Student: What surface does this 72-residue minibinder cover on fumarate hydratase from Sphingobacteriaceae?

The target sequence is: MNPNLQKPGEKYIQGEWQQDSVPAQKRLVAYSLYTLKFSCDSFFVKISSYSKVNYGADTCMNSGHWAEYIRGTYSQKQDTLHLKGQFCNADGSYKDEKGCFRSGDYEEFFKVKHPADSVIQFLSTSNVIPINAHLIKRTSCVPKPL

The starting binder is: MTVEELLEEFQSKSEEDKSYILSELWKIMAKKYPDFVKKNPVSNQINLADLKPVLENDEDLRKFMKKLLEEV

Co-folded model of the target and the binder:
């Protein structure tokens, strides 16, 4: 392995994944859907959130539909995927803590089930509702200089 | 009923029922606990470690959760 290059990550996960519906989605007051991108050992996550109620500033609530973004690196041991990074702006830049919704460090552990090439489940140990997703774009890793 | 007993029963429910129960709890917490909602802006991303101390310190919320668990 060349230590001056980005690590290759996990071959099976390279690409973009879109979360299916949330269990009982039509009954929920506020929910989110993930779009997860994995490129080599890097990830970029978009969390699209929807709310029927306004509980924050109008400029942040965006008429009940807003987004949050996370970037970082991941690694996997056995069936457990470890994501570590930070909340960021849509372009990946540093998100000011005065901005809307979450900011700062992000860390999650997911149990991963991969029953088919284009079907995946992420099961967080800190949450109880699984992320069921399907592949929307397959990619291959081209490691970049660190 | 202890918070641990509530969470055990909750975890025994279907994914559909768990998702709905979290949404109903979140709806109350969004009004009473703005700091909780900052960390947990929607119900399907609720962190159980954040939820547990709220349940430990809010008897009315525990009673409501128990009622929801009996209804599903």
């Amino acid at each position: 392995m060349n230590p001056n290059l980005q690590k290759p990550g996990e071959k099976y996960i390279q690409g973009e994944w879109q979360q299916d519906s949330v269990p009982a989605q039509k009954r929920l007051v506020a929910y989110s859907l993930y779009t997860l991108k994995f490129s080599c050992d890097s990830f970029f996550v978009k969390i699209s959130s929807y709310s029927k109620v306004n509980y924050g500033a109008d400029t942040c609530m965006n008429s009940g539909h807003w987004a949050e973004y996370i970037r970082g690196t991941y690694s996997q041991k056995q069936d457990t995927l470890h994501l570590k990074g930070q909340f960021c702006n849509a372009d990946g830049s540093y998100k000011d803590e005065k901005g809307c919704f979450r900011s700062g460090d992000y860390e999650e552990f997911f149990k991963v089930k991969h029953p088919a090439d284009s079907v995946i489940q992420f099961l967080s140990t800190s949450n109880v509702i699984p992320i069921n997703a399907h592949l929307i774009k397959r990619t291959s890793c081209v490691p970049k200089p660190l | 009923m202890t918070v641990e007993e509530l969470l055990e029963e909750f975890q025994s429910k279907s994914e559909e029922d768990k998702s709905y129960i979290l949404s109903e709890l979140w709806k109350i917490m969004a009004k009473k606990y703005p700091d909780f909602v900052k960390k947990n802006p929607v119900s399907n991303q609720i962190n159980l470690a954040d939820l547990k101390p709220v349940l430990e310190n809010d008897e009315d919320l525990r009673k409501f959760m128990k009622k929801l668990l009996e209804e599903v």

Tutor: It covers strands and neighbouring loops. Its second helix lies along target P23 to A30, and its loop from residue 41 crosses target Y31 and S32 toward S126. All structures and effects on binding here are a model's presumably reasonable guesses, not measurements.

Student: Consider E16M/W26L. Binder E16 hydrogen-bonds to the backbone of target A24, and W26 rests on target A30, V53 and Y55. Does this raise, lower or preserve binding?

Tutor: It lowers predicted binding sharply. M16 loses the hydrogen bond, and L26 only grazes the target. Leucine probably cannot fill the space of a tryptophan, though either edit could be responsible.

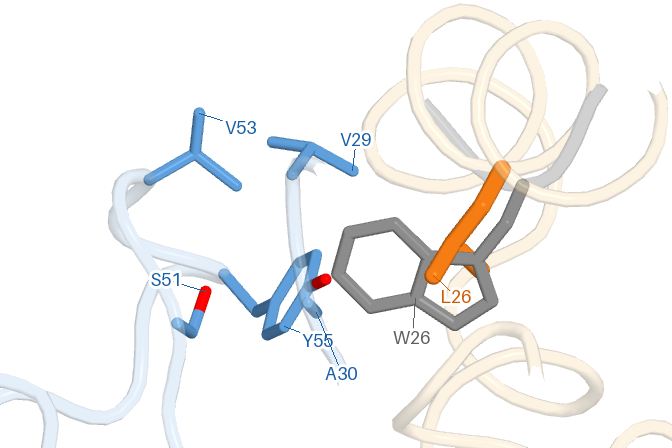
W26L beside target A30, V53 and Y55, with the old side chain gray, the new one orange and target residues blue. Only one of the repeated predictions is pictured each time, with dashes for its possible hydrogen bonds; the discussion ignores those that don't recur across predictions.

Student: Does N47R/L48I make a better binder? N47 brushes target S126 and N127, while L48 pairs backbones with target S126 and touches V128.

Tutor: Yes, it is predicted to, and this becomes the current lead. R47 forms a salt bridge with target E108 and a hydrogen bond to S126, while I48 keeps leucine's contacts. Arginine's reach and charge are plausible reasons, but the edits are not separated.

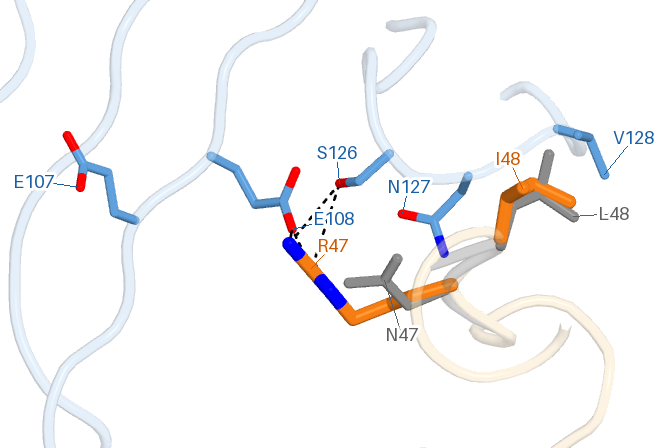
N47R/L48I near target E108, S126 and V128.

Student: Binder V37 leans on target Y55. Is binding lower or higher after V37A?

Tutor: Lower, in the prediction. A37 still touches that ring, but presumably offers it too little nonpolar surface.

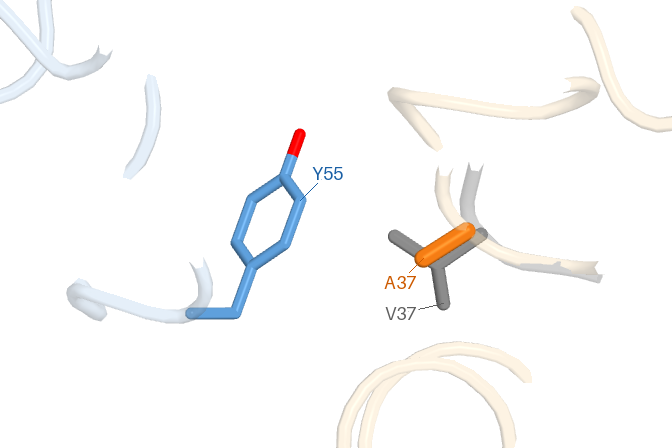
V37A beside target Y55.

Student: Does E16W/P41Y give a better or worse binder? E16 bonds to target A24, and P41 touches target R102 and bonds through its backbone to Y55.

Tutor: A much worse one, the model suggests. W16 lies against target A24 and R27 without the hydrogen bond, Y41 has no stable contact, and binder R47 loses its salt bridge. Proline's rigidity may help shape the loop, though the blame cannot be divided.

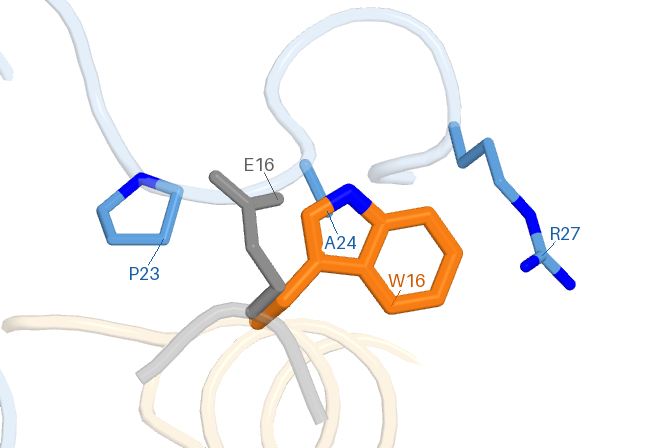
E16W near target P23, A24 and R27.

Student: Consider K66I, where the binder's lysine makes no lasting target contact. Is binding raised, lowered or preserved?

Tutor: Preserved, as computed. Isoleucine also stays clear of the target, which likely explains it. The edit is not kept.

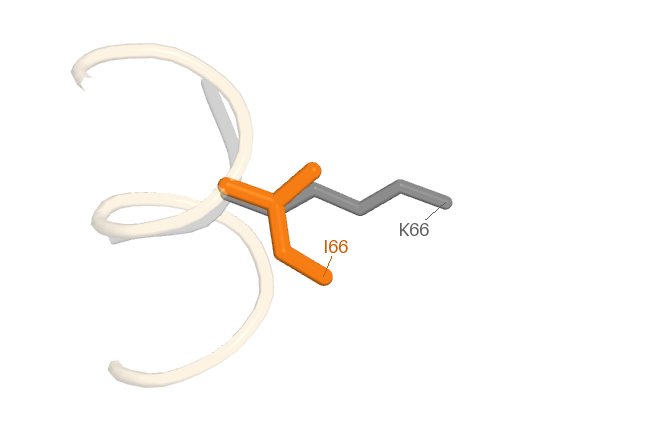
K66I, with no target residue close enough to draw.

Student: Binder S19 sits against target P23 and hydrogen-bonds to its backbone. Does S19V improve the binder?

Tutor: No, it is predicted to be far worse. V19 touches target P23, L28 and I129 but has no hydroxyl for that bond, and binder S23 loses its hold on target L28 and V29. The branched side chain may push the helix out of place.

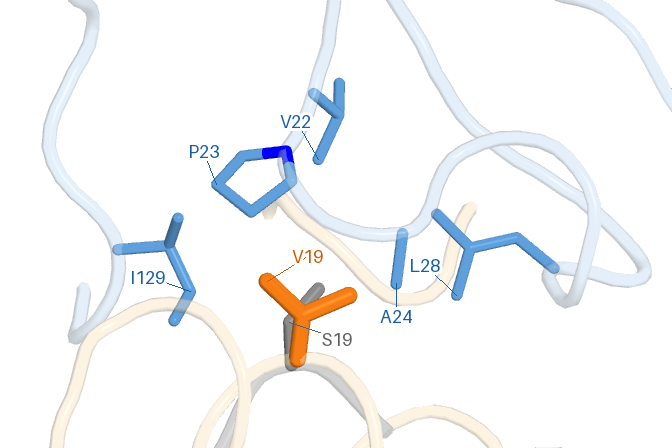
S19V among target P23, L28 and I129.

Student: Y20 lies against target R27, and S43 bonds to target A30 through both backbone and side chain. Is binding lower or higher after Y20L/S43N?

Tutor: Predicted binding is much lower. L20 still reaches target R27, and now A24, but N43 loses both bonds. Asparagine may be too big for so close an approach, although losing the aromatic ring could also matter.

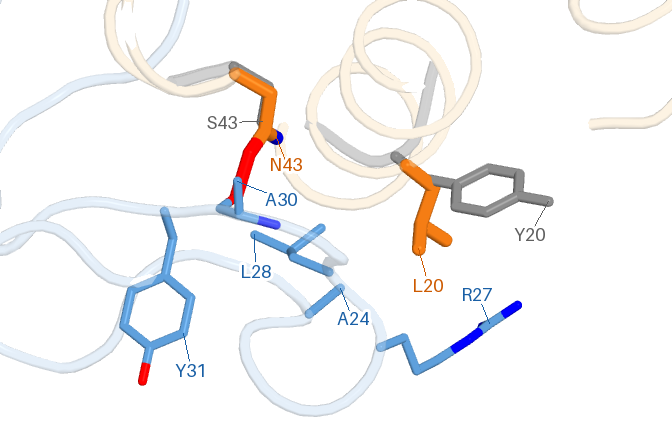
Y20L/S43N near target A24, R27, A30 and Y31.

Student: Is the binder better or worse with E16Q/K39F? E16 bonds to target A24, and K39 just skims target R102.

Tutor: Neither; the prediction stays comparable, and the current lead stands. Q16 keeps the bond, suggesting that charge is dispensable there, and F39 remains peripheral.

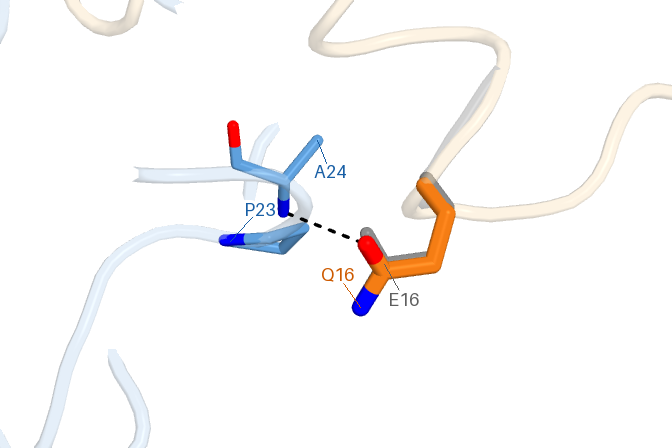
E16Q beside target P23 and A24.

Student: Consider K27M/Q45N. Binder K27 touches target V29, while Q45 bonds to target S32 and R102 and touches I47. What happens to binding?

Tutor: The model lowers it. M27 keeps its contact. N45 still bonds to target S32 and now touches Y34, but loses R102 and I47. Its shorter reach is a likely cause, though not an isolated one.

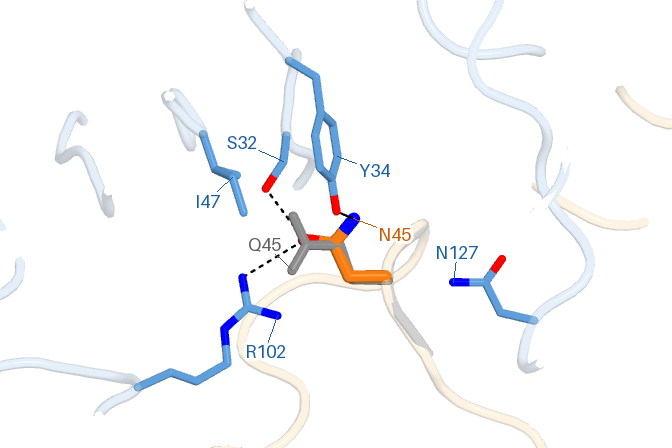
Q45N near target S32, Y34, I47 and R102.

Student: Does Y20Q/N44I make a better binder? Y20 meets target R27, and N44 nestles among target V22, Y31 and I129, bonding to the backbone and side chain of S32.

Tutor: No, a far worse one is expected. Q20 still meets target R27, but I44 loses both bonds, and binder S23 and W26 shed contacts. Isoleucine may leave the strand's polar groups unsatisfied, though Y20Q may contribute.

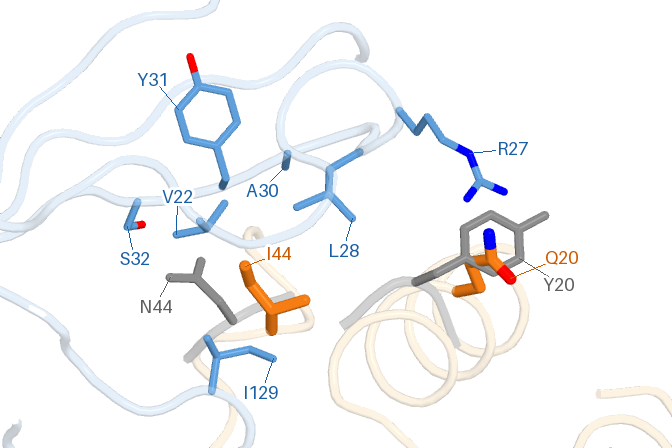
Y20Q/N44I near target R27, Y31, S32 and I129.

Student: Binder L22 rests on target I129. Is binding lower or higher after L22N?

Tutor: Neither; it is computed to be essentially the same, so leucine stays. N22 makes little contact, but binder K18 now touches target V128 and bonds to its backbone, perhaps compensating.

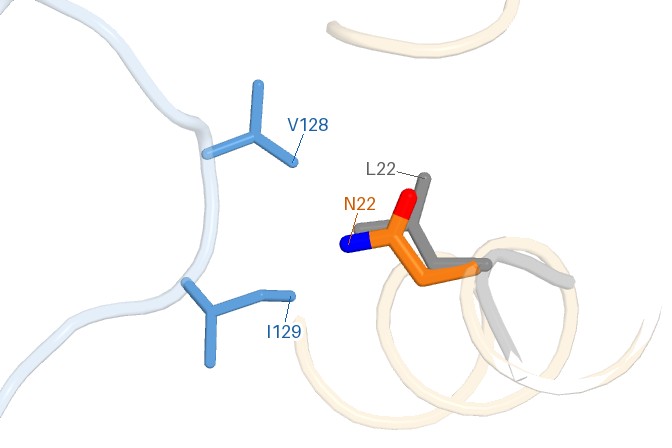
L22N near target V128 and I129.

Student: Does E16Q/K38Y give a better or worse binder? E16 has its bond to target A24, and K38 grazes target R102.

Tutor: A far worse one, by prediction. Q16 keeps its bond and Y38 gains one to target D58, but binder S43 loses its backbone pairing with target A30. Since E16Q was tolerated earlier, suspicion falls on the tyrosine, which may displace the loop.

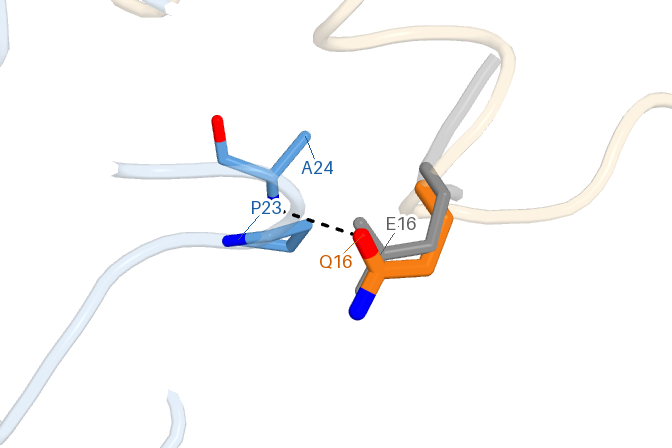
E16Q beside target P23 and A24.

Student: Consider V42T. Binder V42 fits against target A30, Y31, S32 and W66. Does the edit raise, lower or preserve binding?

Tutor: It raises predicted binding, and joins N47R/L48I in the current lead. T42 keeps the packing on target A30, Y31 and W66 and hydrogen-bonds to S32. Valine's shape with a hydroxyl seems to suit this partly polar spot, even though binder N44 loses its bond to that serine's side chain.

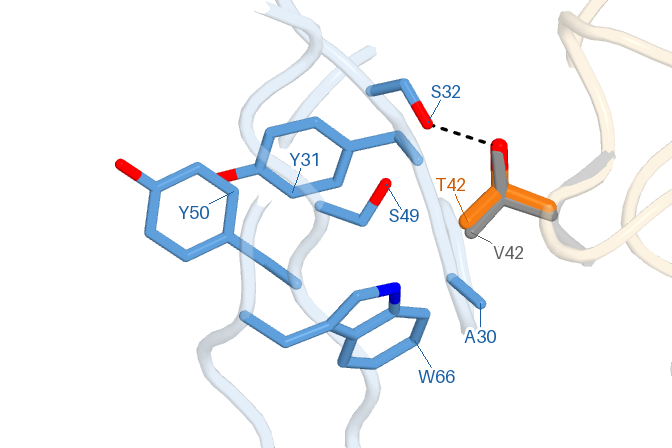
V42T among target A30, Y31, S32 and W66.

Student: Q45 now bonds to target S32, Y34 and R102, and R47 to target E108 and S126. Does Q45R/R47L improve the binder?

Tutor: No, it is modelled as no different and is not kept. L47 hardly touches the target, but R45 takes over the salt bridge to target E108 and bonds to Y34, N127 and the backbone of I129. Apparently either position can supply the charge.

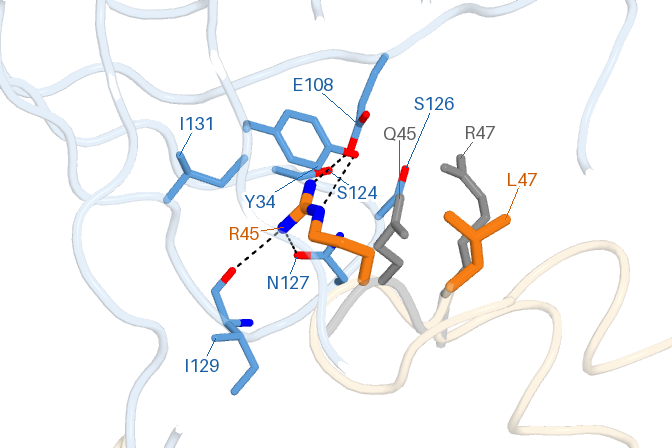
Q45R/R47L near target Y34, E108, S126 and N127.

Student: With Q45 again bonded to target S32, Y34 and R102, is binding lower or higher after Q45E?

Tutor: Essentially the same in the prediction, so glutamine remains. E45 forms a salt bridge with target R102 and keeps the Y34 bond but loses the one to S32, perhaps an even trade.

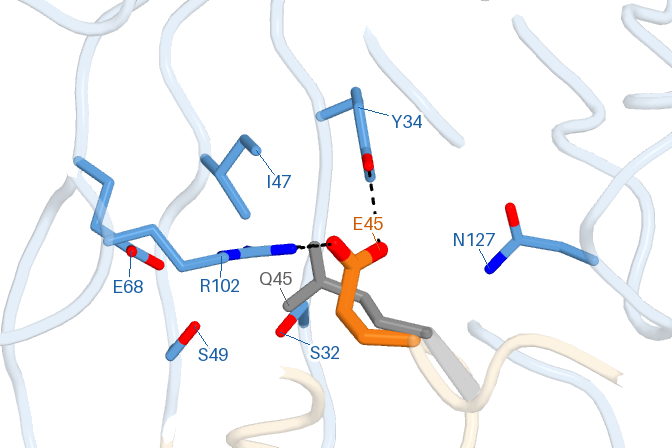
Q45E near target S32, Y34 and R102.

Student: Binder N44 bonds to the backbone of target S32, amid V22, Y31 and I129. Is N44Q better or worse?

Tutor: Far worse, as computed. Q44 keeps those contacts, but binder S43 loses its backbone pairing with target A30, and W26 leaves target V53. The extra carbon probably props the loop away from the strand.

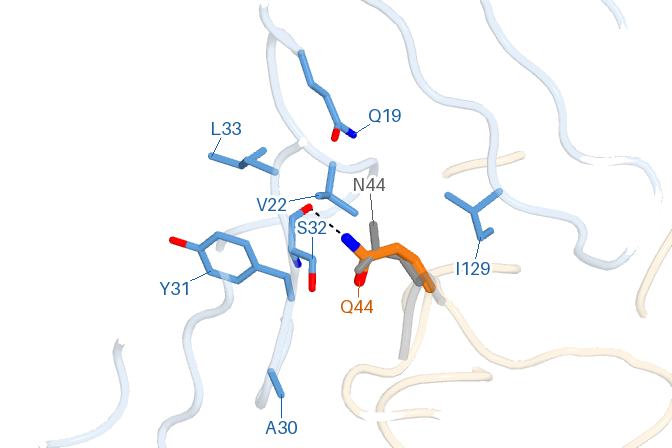
N44Q among target V22, Y31, S32 and I129.

Student: Which design comes out best overall?

Tutor: The one carrying V42T/N47R/L48I, predicted to bind better than the start, with a confidently modelled interface.

Its sequence is: MTVEELLEEFQSKSEEDKSYILSELWKIMAKKYPDFVKKNPTSNQIRIADLKPVLENDEDLRKFMKKLLEEV

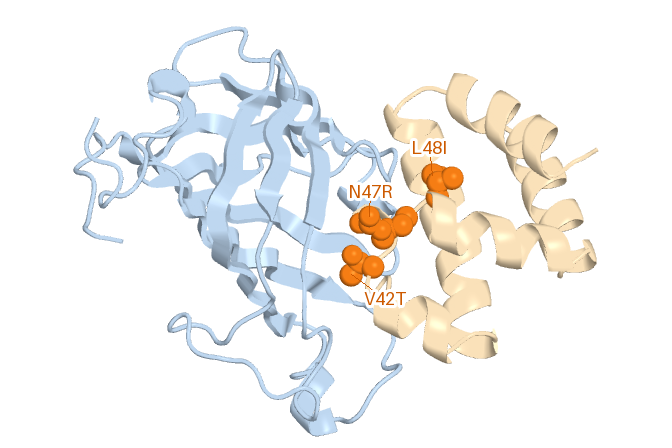
The final complex, with the target pale blue, the binder pale orange and side chains that differ from the start as orange spheres.

Student: What does this target want from a binder?

Tutor: The predictions favor a closely fitted loop, with threonine at binder 42 by target S32 and asparagine, rather than the longer glutamine, at 44. They favor small serine at 19 against target P23, and valine over alanine at 37 against target Y55.

Less certainly, since the evidence comes from paired edits, they favor keeping the binder's P41, S43, aromatic Y20 and W26, and a hydrogen-bonding residue at 16. They also favor a long polar side chain at 45, and arginine at 47 or 45 to meet target E108.

Binder positions 22, 39 and 66 appear tolerant. Avoid extra bulk at 19, 43 and 44, and probably tyrosine at 38, since new contacts seem to count for little when they cost hydrogen bonds to the backbone of target V29 or A30.